Designing a minibinder against orotate phosphoribosyltransferase

The surface this binder covers on orotate phosphoribosyltransferase from Bacteroidota is formed by a helical stretch, the strand residues beside it and several surrounding loops. The binder is a helical protein of 89 residues. Every structure and binding effect described here is computed rather than measured.

Target sequence: MTEIKSEKVSINNSDKNIFTFLSDFNNFEKLMPEQVINWQSTTEKCSFTIKGMADLAMRMSQLKEHSFISYASENSKPFAFTLNSHIENVNDHHTNVQLILNADLNPMLKMMAARPLKNFVNMLTEKLKELLEEPIL

Starting binder: QELELILEELRKLFYKMMRKAEKIYKDPEDLAFALLAIIIAFARVQDALEQPEEHDHDHHGDDDEYEEFIELYEELERLAQEEEEHEHQ

In silico complex, binder last:
Amino acid sequence: MTEIKSEKVSINNSDKNIFTFLSDFNNFEKLMPEQVINWQSTTEKCSFTIKGMADLAMRMSQLKEHSFISYASENSKPFAFTLNSHIENVNDHHTNVQLILNADLNPMLKMMAARPLKNFVNMLTEKLKELLEEPIL
Amino acid sequence: QELELILEELRKLFYKMMRKAEKIYKDPEDLAFALLAIIIAFARVQDALEQPEEHDHDHHGDDDEYEEFIELYEELERLAQEEEEHEHQ
């Protein structure tokens, strides 16, 4: 099992608002770059295409209110993975978020994929901050 | 035996594709997704070739995963040639 962690981002928003956003795949679409197409979702499931290559699907697997969400791949091809949102409350207006991807990669793929996958999860956290950052008063 | 030769050839193509993508895609987001597409395509081919014991009729005589991987390689070659032509204008 290969673990890829995003950088931890600090967002001027509450853990409740961030959890509400991340626990609904209809909102999750807004994090996706333009190379992700054919997005379809409900609150609990999504499917999408990485342009030109693969259809992927995820479902909500585990939720711990305001602090944790796990998303699981719906099938094991080409590999099984989970994506986890870790939400750490600092105070009512300041929350830290980190995304952690776990993927079942063989040693060769692990060596070659680590950097692209880290760039991907970092892009997701950066977009999340952009969307949810509230102005400091 | 023959499977091992095919897998080794595919591994060489995979490394070539990764290096070509790094030269073609200057935007970090575009590069990240190009690399992910290459990785997923290779994983699909490798998985299909290493599971011959899962015999079913739809899998026999049809190497769609291999053809898709080769098409991706050819697209990267085309894009690399276009990038070189643009630089010489």

Each variant carries one or more swaps in the binder and is compared with the template, the best design so far. The first template is the starting binder, which has no reliably modelled position on the target.

What does L35P do in the binder's second helix? Predicted affinity is lower. Neither design docks with confidence, so contacts cannot explain this, though proline's tendency to break helices is a plausible cause.

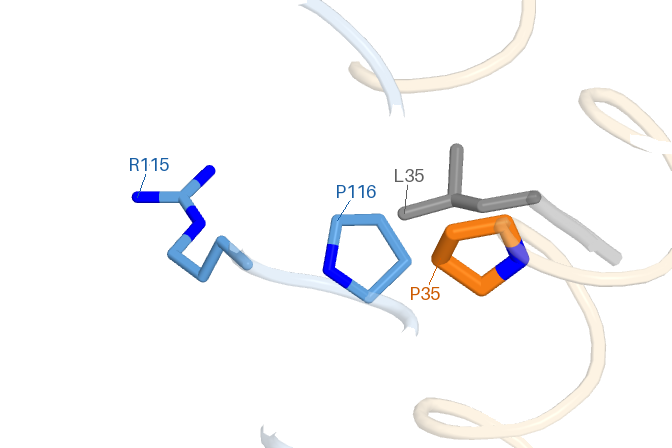
L35P near target R115 and P116, with the old side chain gray, the new one orange and target residues blue. The close-ups each come from a single predicted structure, whose polar contacts are dashed; the text counts only contacts that most of the models share.

How does F42W fare in the same helix? It is predicted to weaken binding. The placement remains uncertain, so there is no telling what the larger ring meets.

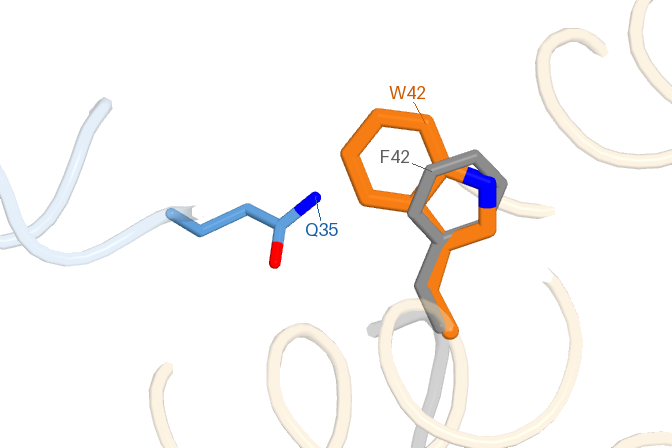
F42W near target Q35, with the old binder laid onto the new pose.

What comes of A32V, also in the second helix? Predicted affinity increases sharply. The binder now takes a well-defined position, with its valine against target N119, F120 and M123. The two added methyl groups probably fill out this largely nonpolar patch and help seat the helix. This variant becomes the template.

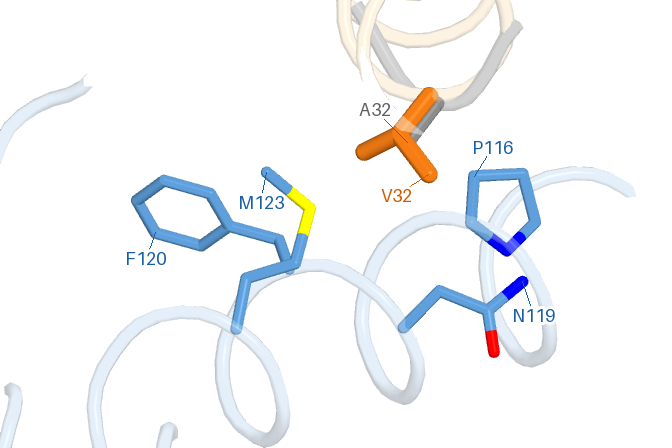
A32V with target P116, N119, F120 and M123.

Does H88N, at the end of the third helix, matter? Predicted affinity is essentially unchanged. Neither side chain makes lasting contact with the target, and the swap is not kept.

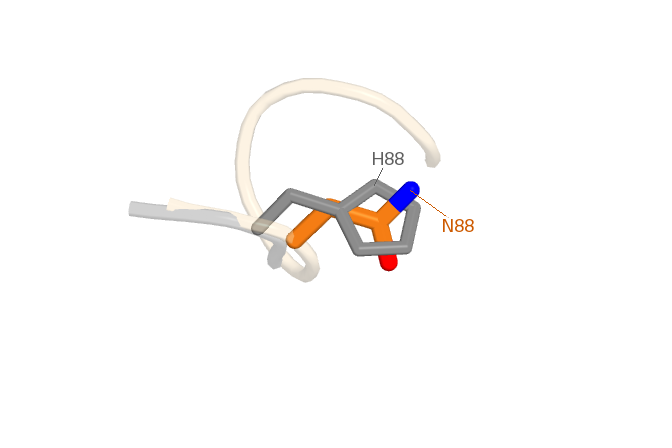
H88N, with no target residue close enough to be drawn.

What happens with R44E+Q46F in the second helix? The pair is predicted to weaken binding. Binder position 44 still touches target P78 despite the reversed charge. Position 46 trades a hydrogen bond to target N106 for packing against N106, M108 and L109, while binder F14, Y15 and F42 lose target M108. The missing bond may matter, but the two swaps cannot be judged separately.

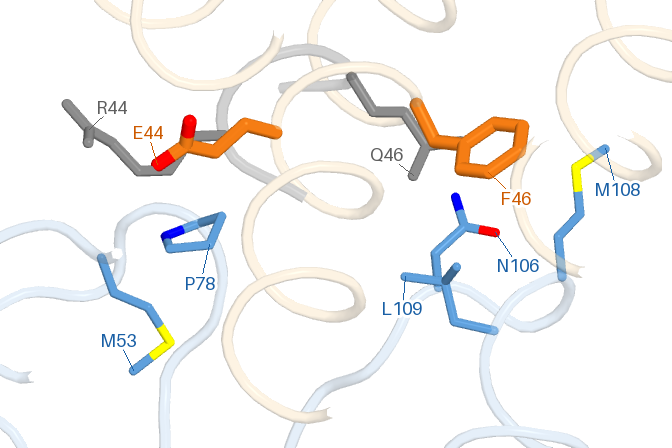
R44E+Q46F with target M53, P78, N106, M108 and L109.

What is the effect of A43Y, between those positions' neighbors in the same helix? Predicted affinity is much lower. Alanine lies against target P78 and F79, whereas tyrosine touches P78 and L109. Binder R44 also loses target P78, and binder Q46 loses its hydrogen bond. The ring seems too large for a spot where the helix approaches closely.

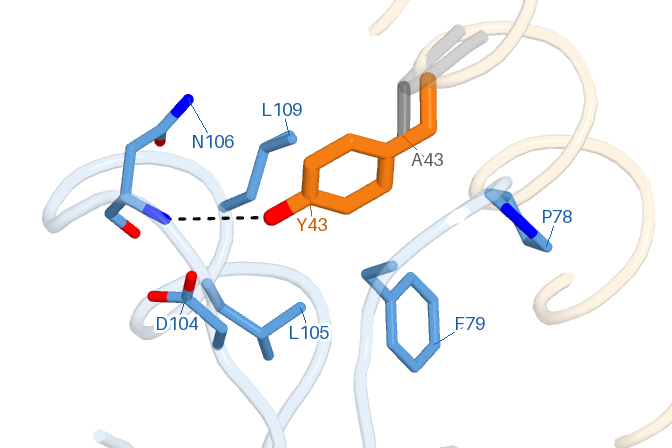
A43Y with target P78, F79, N106 and L109.

How does the second helix respond to L36W? Predicted affinity decreases steeply. Leucine nestles against target P116, L117 and F120, but with tryptophan the binder no longer docks reliably. The double ring probably overfills that space.

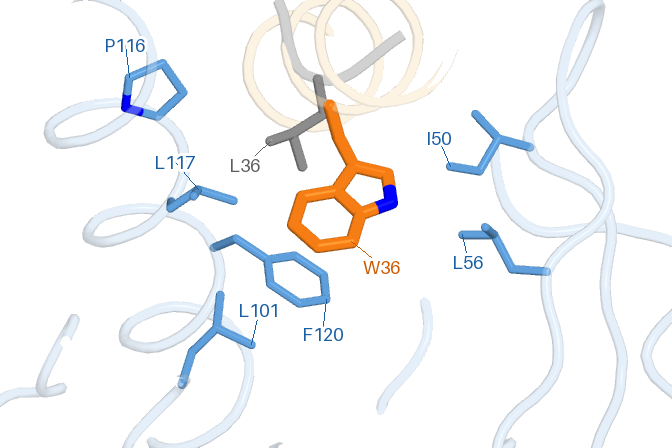
L36W with target I50, P116, L117 and F120.

And F33R, one turn earlier? It is predicted to weaken binding greatly. Phenylalanine covers target P33, Q35, V36, F120 and M123, and with arginine there is no dependable placement. Burying a charge in this mostly nonpolar hollow is likely to be costly.

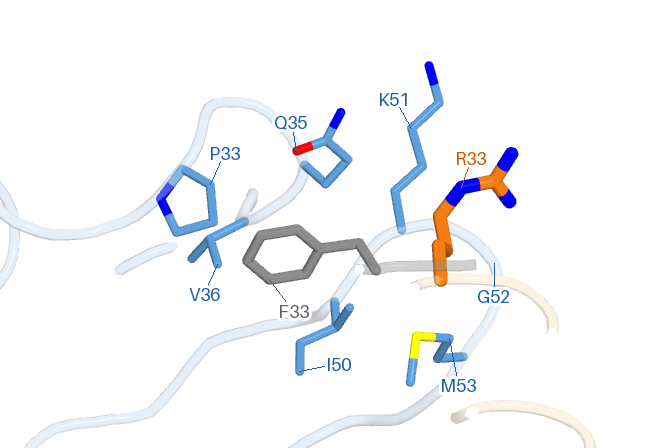
F33R with target P33, Q35, V36, I50 and M53.

What about L36F? Predicted affinity is far lower. Of leucine's three target partners, phenylalanine retains only L117. Binder I39 also loses target P116, and binder A43 loses target P78 and F79. Together with the tryptophan result, this suggests that a rigid ring here displaces the helix, however hydrophobic it is.

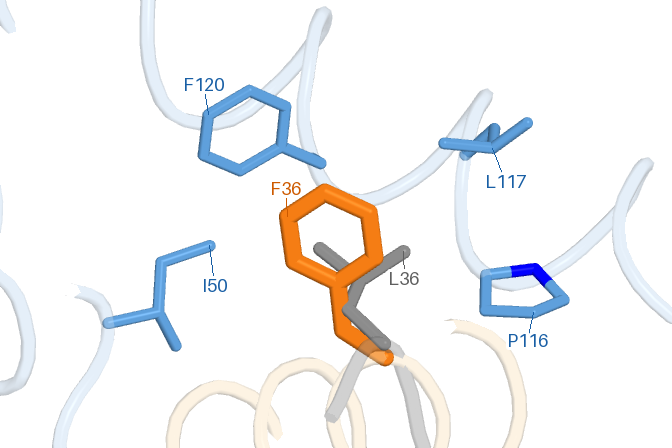
L36F with target I50, P116, L117 and F120.

What does I40F bring, a turn further along? Predicted affinity stays about level. Isoleucine only grazes the target, while phenylalanine rests against target M53, L56, P78 and F79. There appears to be room for a ring, but the added contact brings no clear gain, and the template stands.

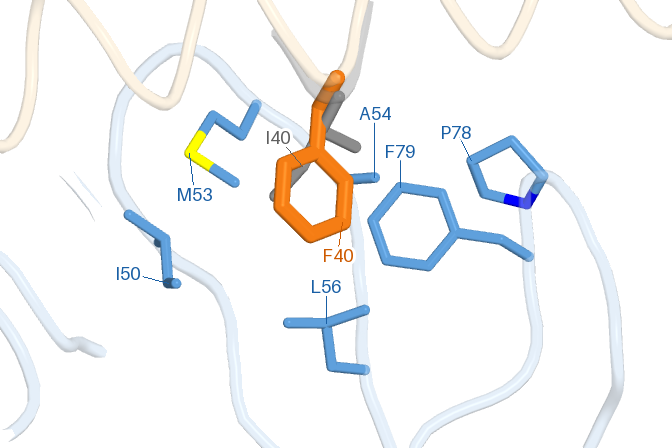
I40F with target I50, M53, A54, L56, P78 and F79.

How does E29V play out near the start of the second helix? Predicted affinity hardly moves. Valine keeps glutamate's contact with target M123 and adds target P33, while binder I39 loses target P116. The negative charge seems dispensable, but the swap is not carried forward.

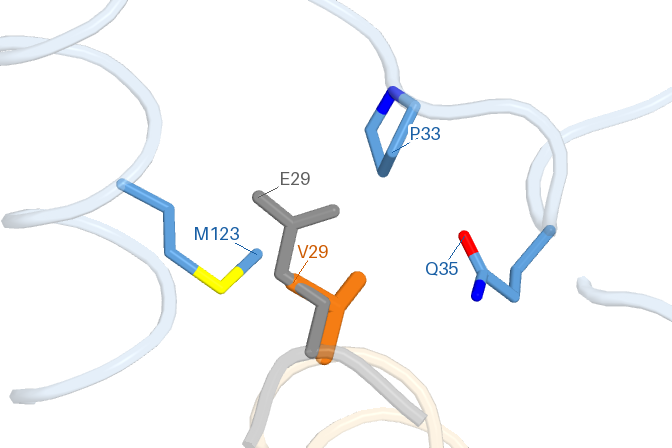
E29V with target P33, Q35 and M123.

What follows from I39G, in the middle of that helix? Predicted affinity decreases dramatically. Isoleucine sits against target A113 and P116, and with glycine the docking becomes uncertain. Glycine both removes the side chain and makes a helix more flexible, and either effect could be responsible.

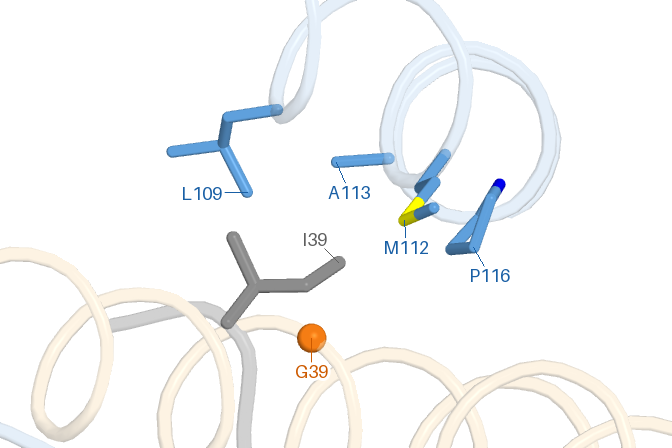
I39G with target L109, M112, A113 and P116.

Where does Q46S lead? Predicted affinity is much lower. Glutamine hydrogen-bonds to target N106, but serine makes no persistent contact. Although still polar, it is probably too short to reach.

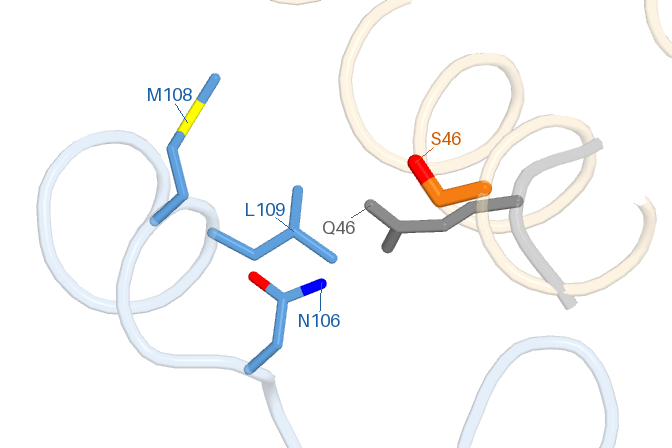
Q46S with target N106, M108 and L109.

What does F33M do? It is predicted to strengthen binding. Methionine keeps target P33, Q35 and F120, gives up V36 and M123, and reaches I50. An uncharged, flexible chain may follow this hollow better than a flat ring, without the burial cost of arginine. The template now carries A32V+F33M.

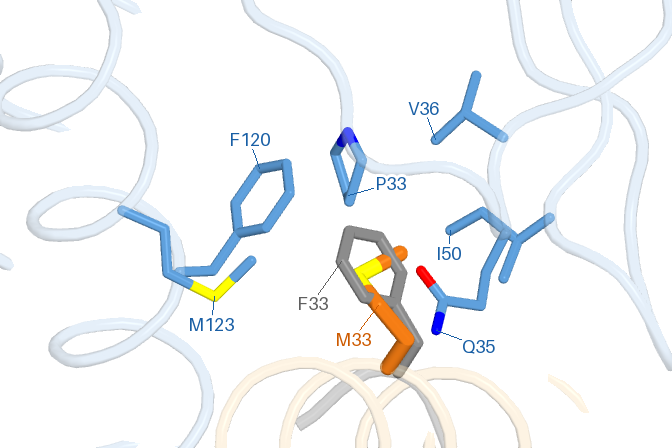
F33M with target P33, Q35, V36, I50, F120 and M123.

How does Q46F+D47N compare? Predicted affinity decreases. Binder position 46 again loses its hydrogen bond and merely touches target N106. Position 47 exchanges a salt bridge with target K77 for a hydrogen bond to the backbone of target P78. Either lost interaction could account for the decline.

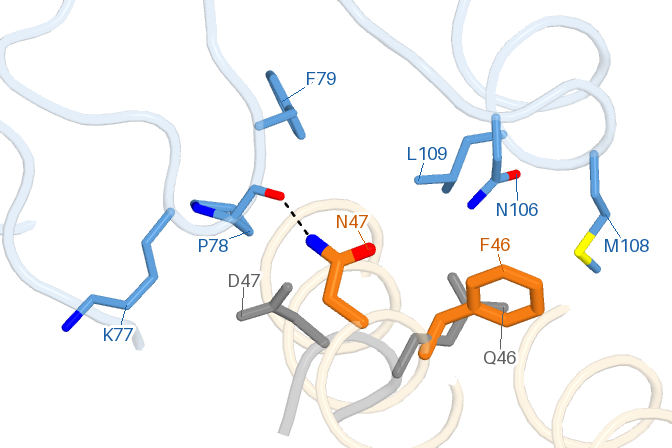
Q46F+D47N with target K77, P78, F79 and N106.

What is the result of A37L+I39V, both in the second helix? Predicted affinity is higher. Each position keeps its target partners: M53 for the leucine, and A113 and P116 for the valine. In the binder's first helix, R11 gains target M112, M18 moves from target M112 to P116, and F14 and Y15 lose target M108. The helices may settle more comfortably, though neither swap can be credited alone. Both join the template.

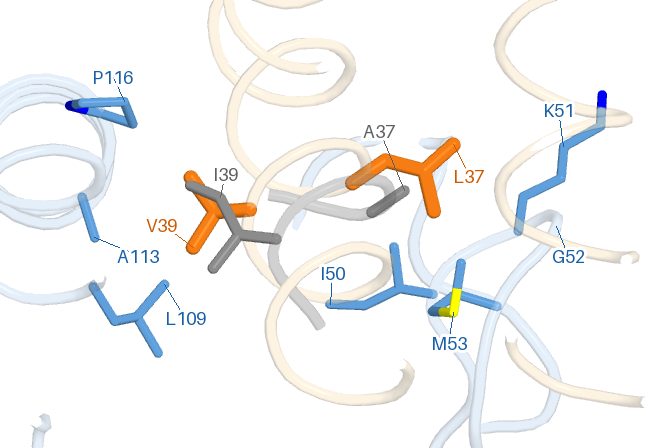
A37L+I39V with target I50, M53, A113 and P116.

What about F14Y+G61E, in the first helix and a loop? Predicted affinity is about the same. Tyrosine keeps phenylalanine's packing on target M112 and adds a hydrogen bond to its backbone, while binder position 61 stays out of steady contact. Binder L35 and L36 lose target P116 and I50, respectively, perhaps offsetting the new bond. The pair is not adopted.

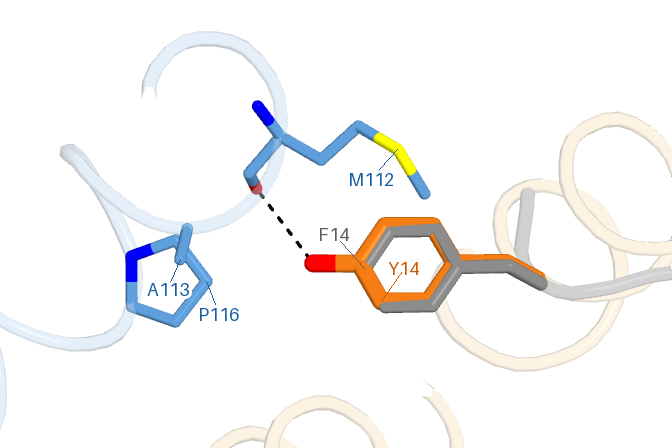
F14Y with target M112, A113 and P116.

What does L72Q do in the third helix? It is predicted to weaken binding. Leucine has no regular target contact, and glutamine just brushes target M53. Elsewhere, binder E22 gains a salt bridge to target R115, and target I50 passes from binder L36 to L37. These changes do not explain the result; the leucine may support the binder's own fold.

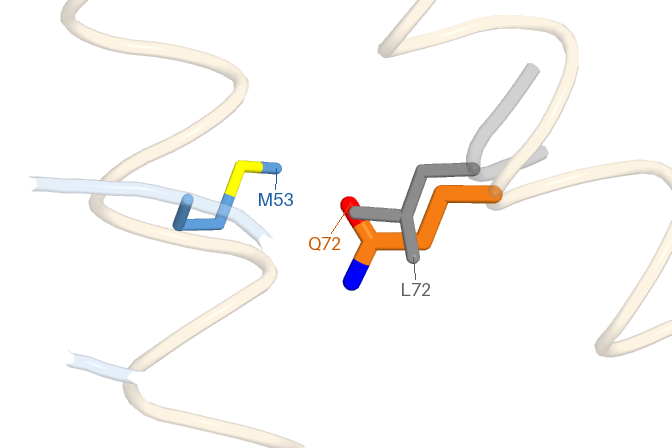
L72Q near target M53.

How does D30A+Q46F fare? Predicted affinity is far lower. Alanine removes a negative charge near target E34, but also aspartate's hydrogen bond to target Q35. Phenylalanine spreads over target N106, M108, L109 and M112 in place of glutamine's hydrogen bond, while binder R11 loses target M108 and binder F42 loses target M108 and M112. Losing polar links at both ends of the helix may be the cause, though their shares are unknown.

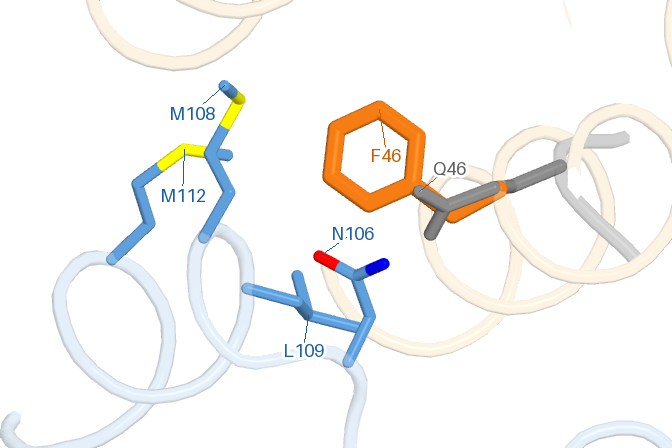
Q46F with target N106, M108, L109 and M112.

The best design overall carries A32V+F33M+A37L+I39V. It has a confidently modelled interface and much higher predicted affinity than the starting binder.

Final binder: QELELILEELRKLFYKMMRKAEKIYKDPEDLVMALLLIVIAFARVQDALEQPEEHDHDHHGDDDEYEEFIELYEELERLAQEEEEHEHQ

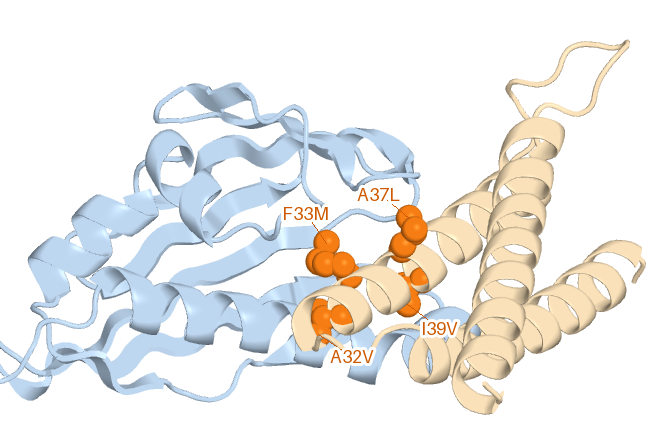
The final complex, with the target pale blue, the binder pale orange and side chains that differ from the start as orange spheres.

The predictions favor a binder whose second helix lays closely fitted nonpolar side chains along the target. That means valine at binder position 32 against target N119, F120 and M123, methionine at 33 against target P33, I50 and F120, and leucine at 36 against target I50 and F120. Leucine at 37 on target M53 and valine at 39 on target A113 and P116 are favored as a pair, and alanine suits the tight approach of position 43 to target P78 and F79. The first helix adds packing on target M108, M112 and P116.

At the rim, the predictions favor a glutamine at binder position 46 that can reach target N106, and more tentatively the aspartates at 30 and 47. They argue against rings at 36 and 43, arginine at 33, glycine at 39, serine at 46 and glutamine at 72, and every combination containing Q46F has lower predicted affinity. Added contact alone, as at position 40, is not expected to strengthen binding.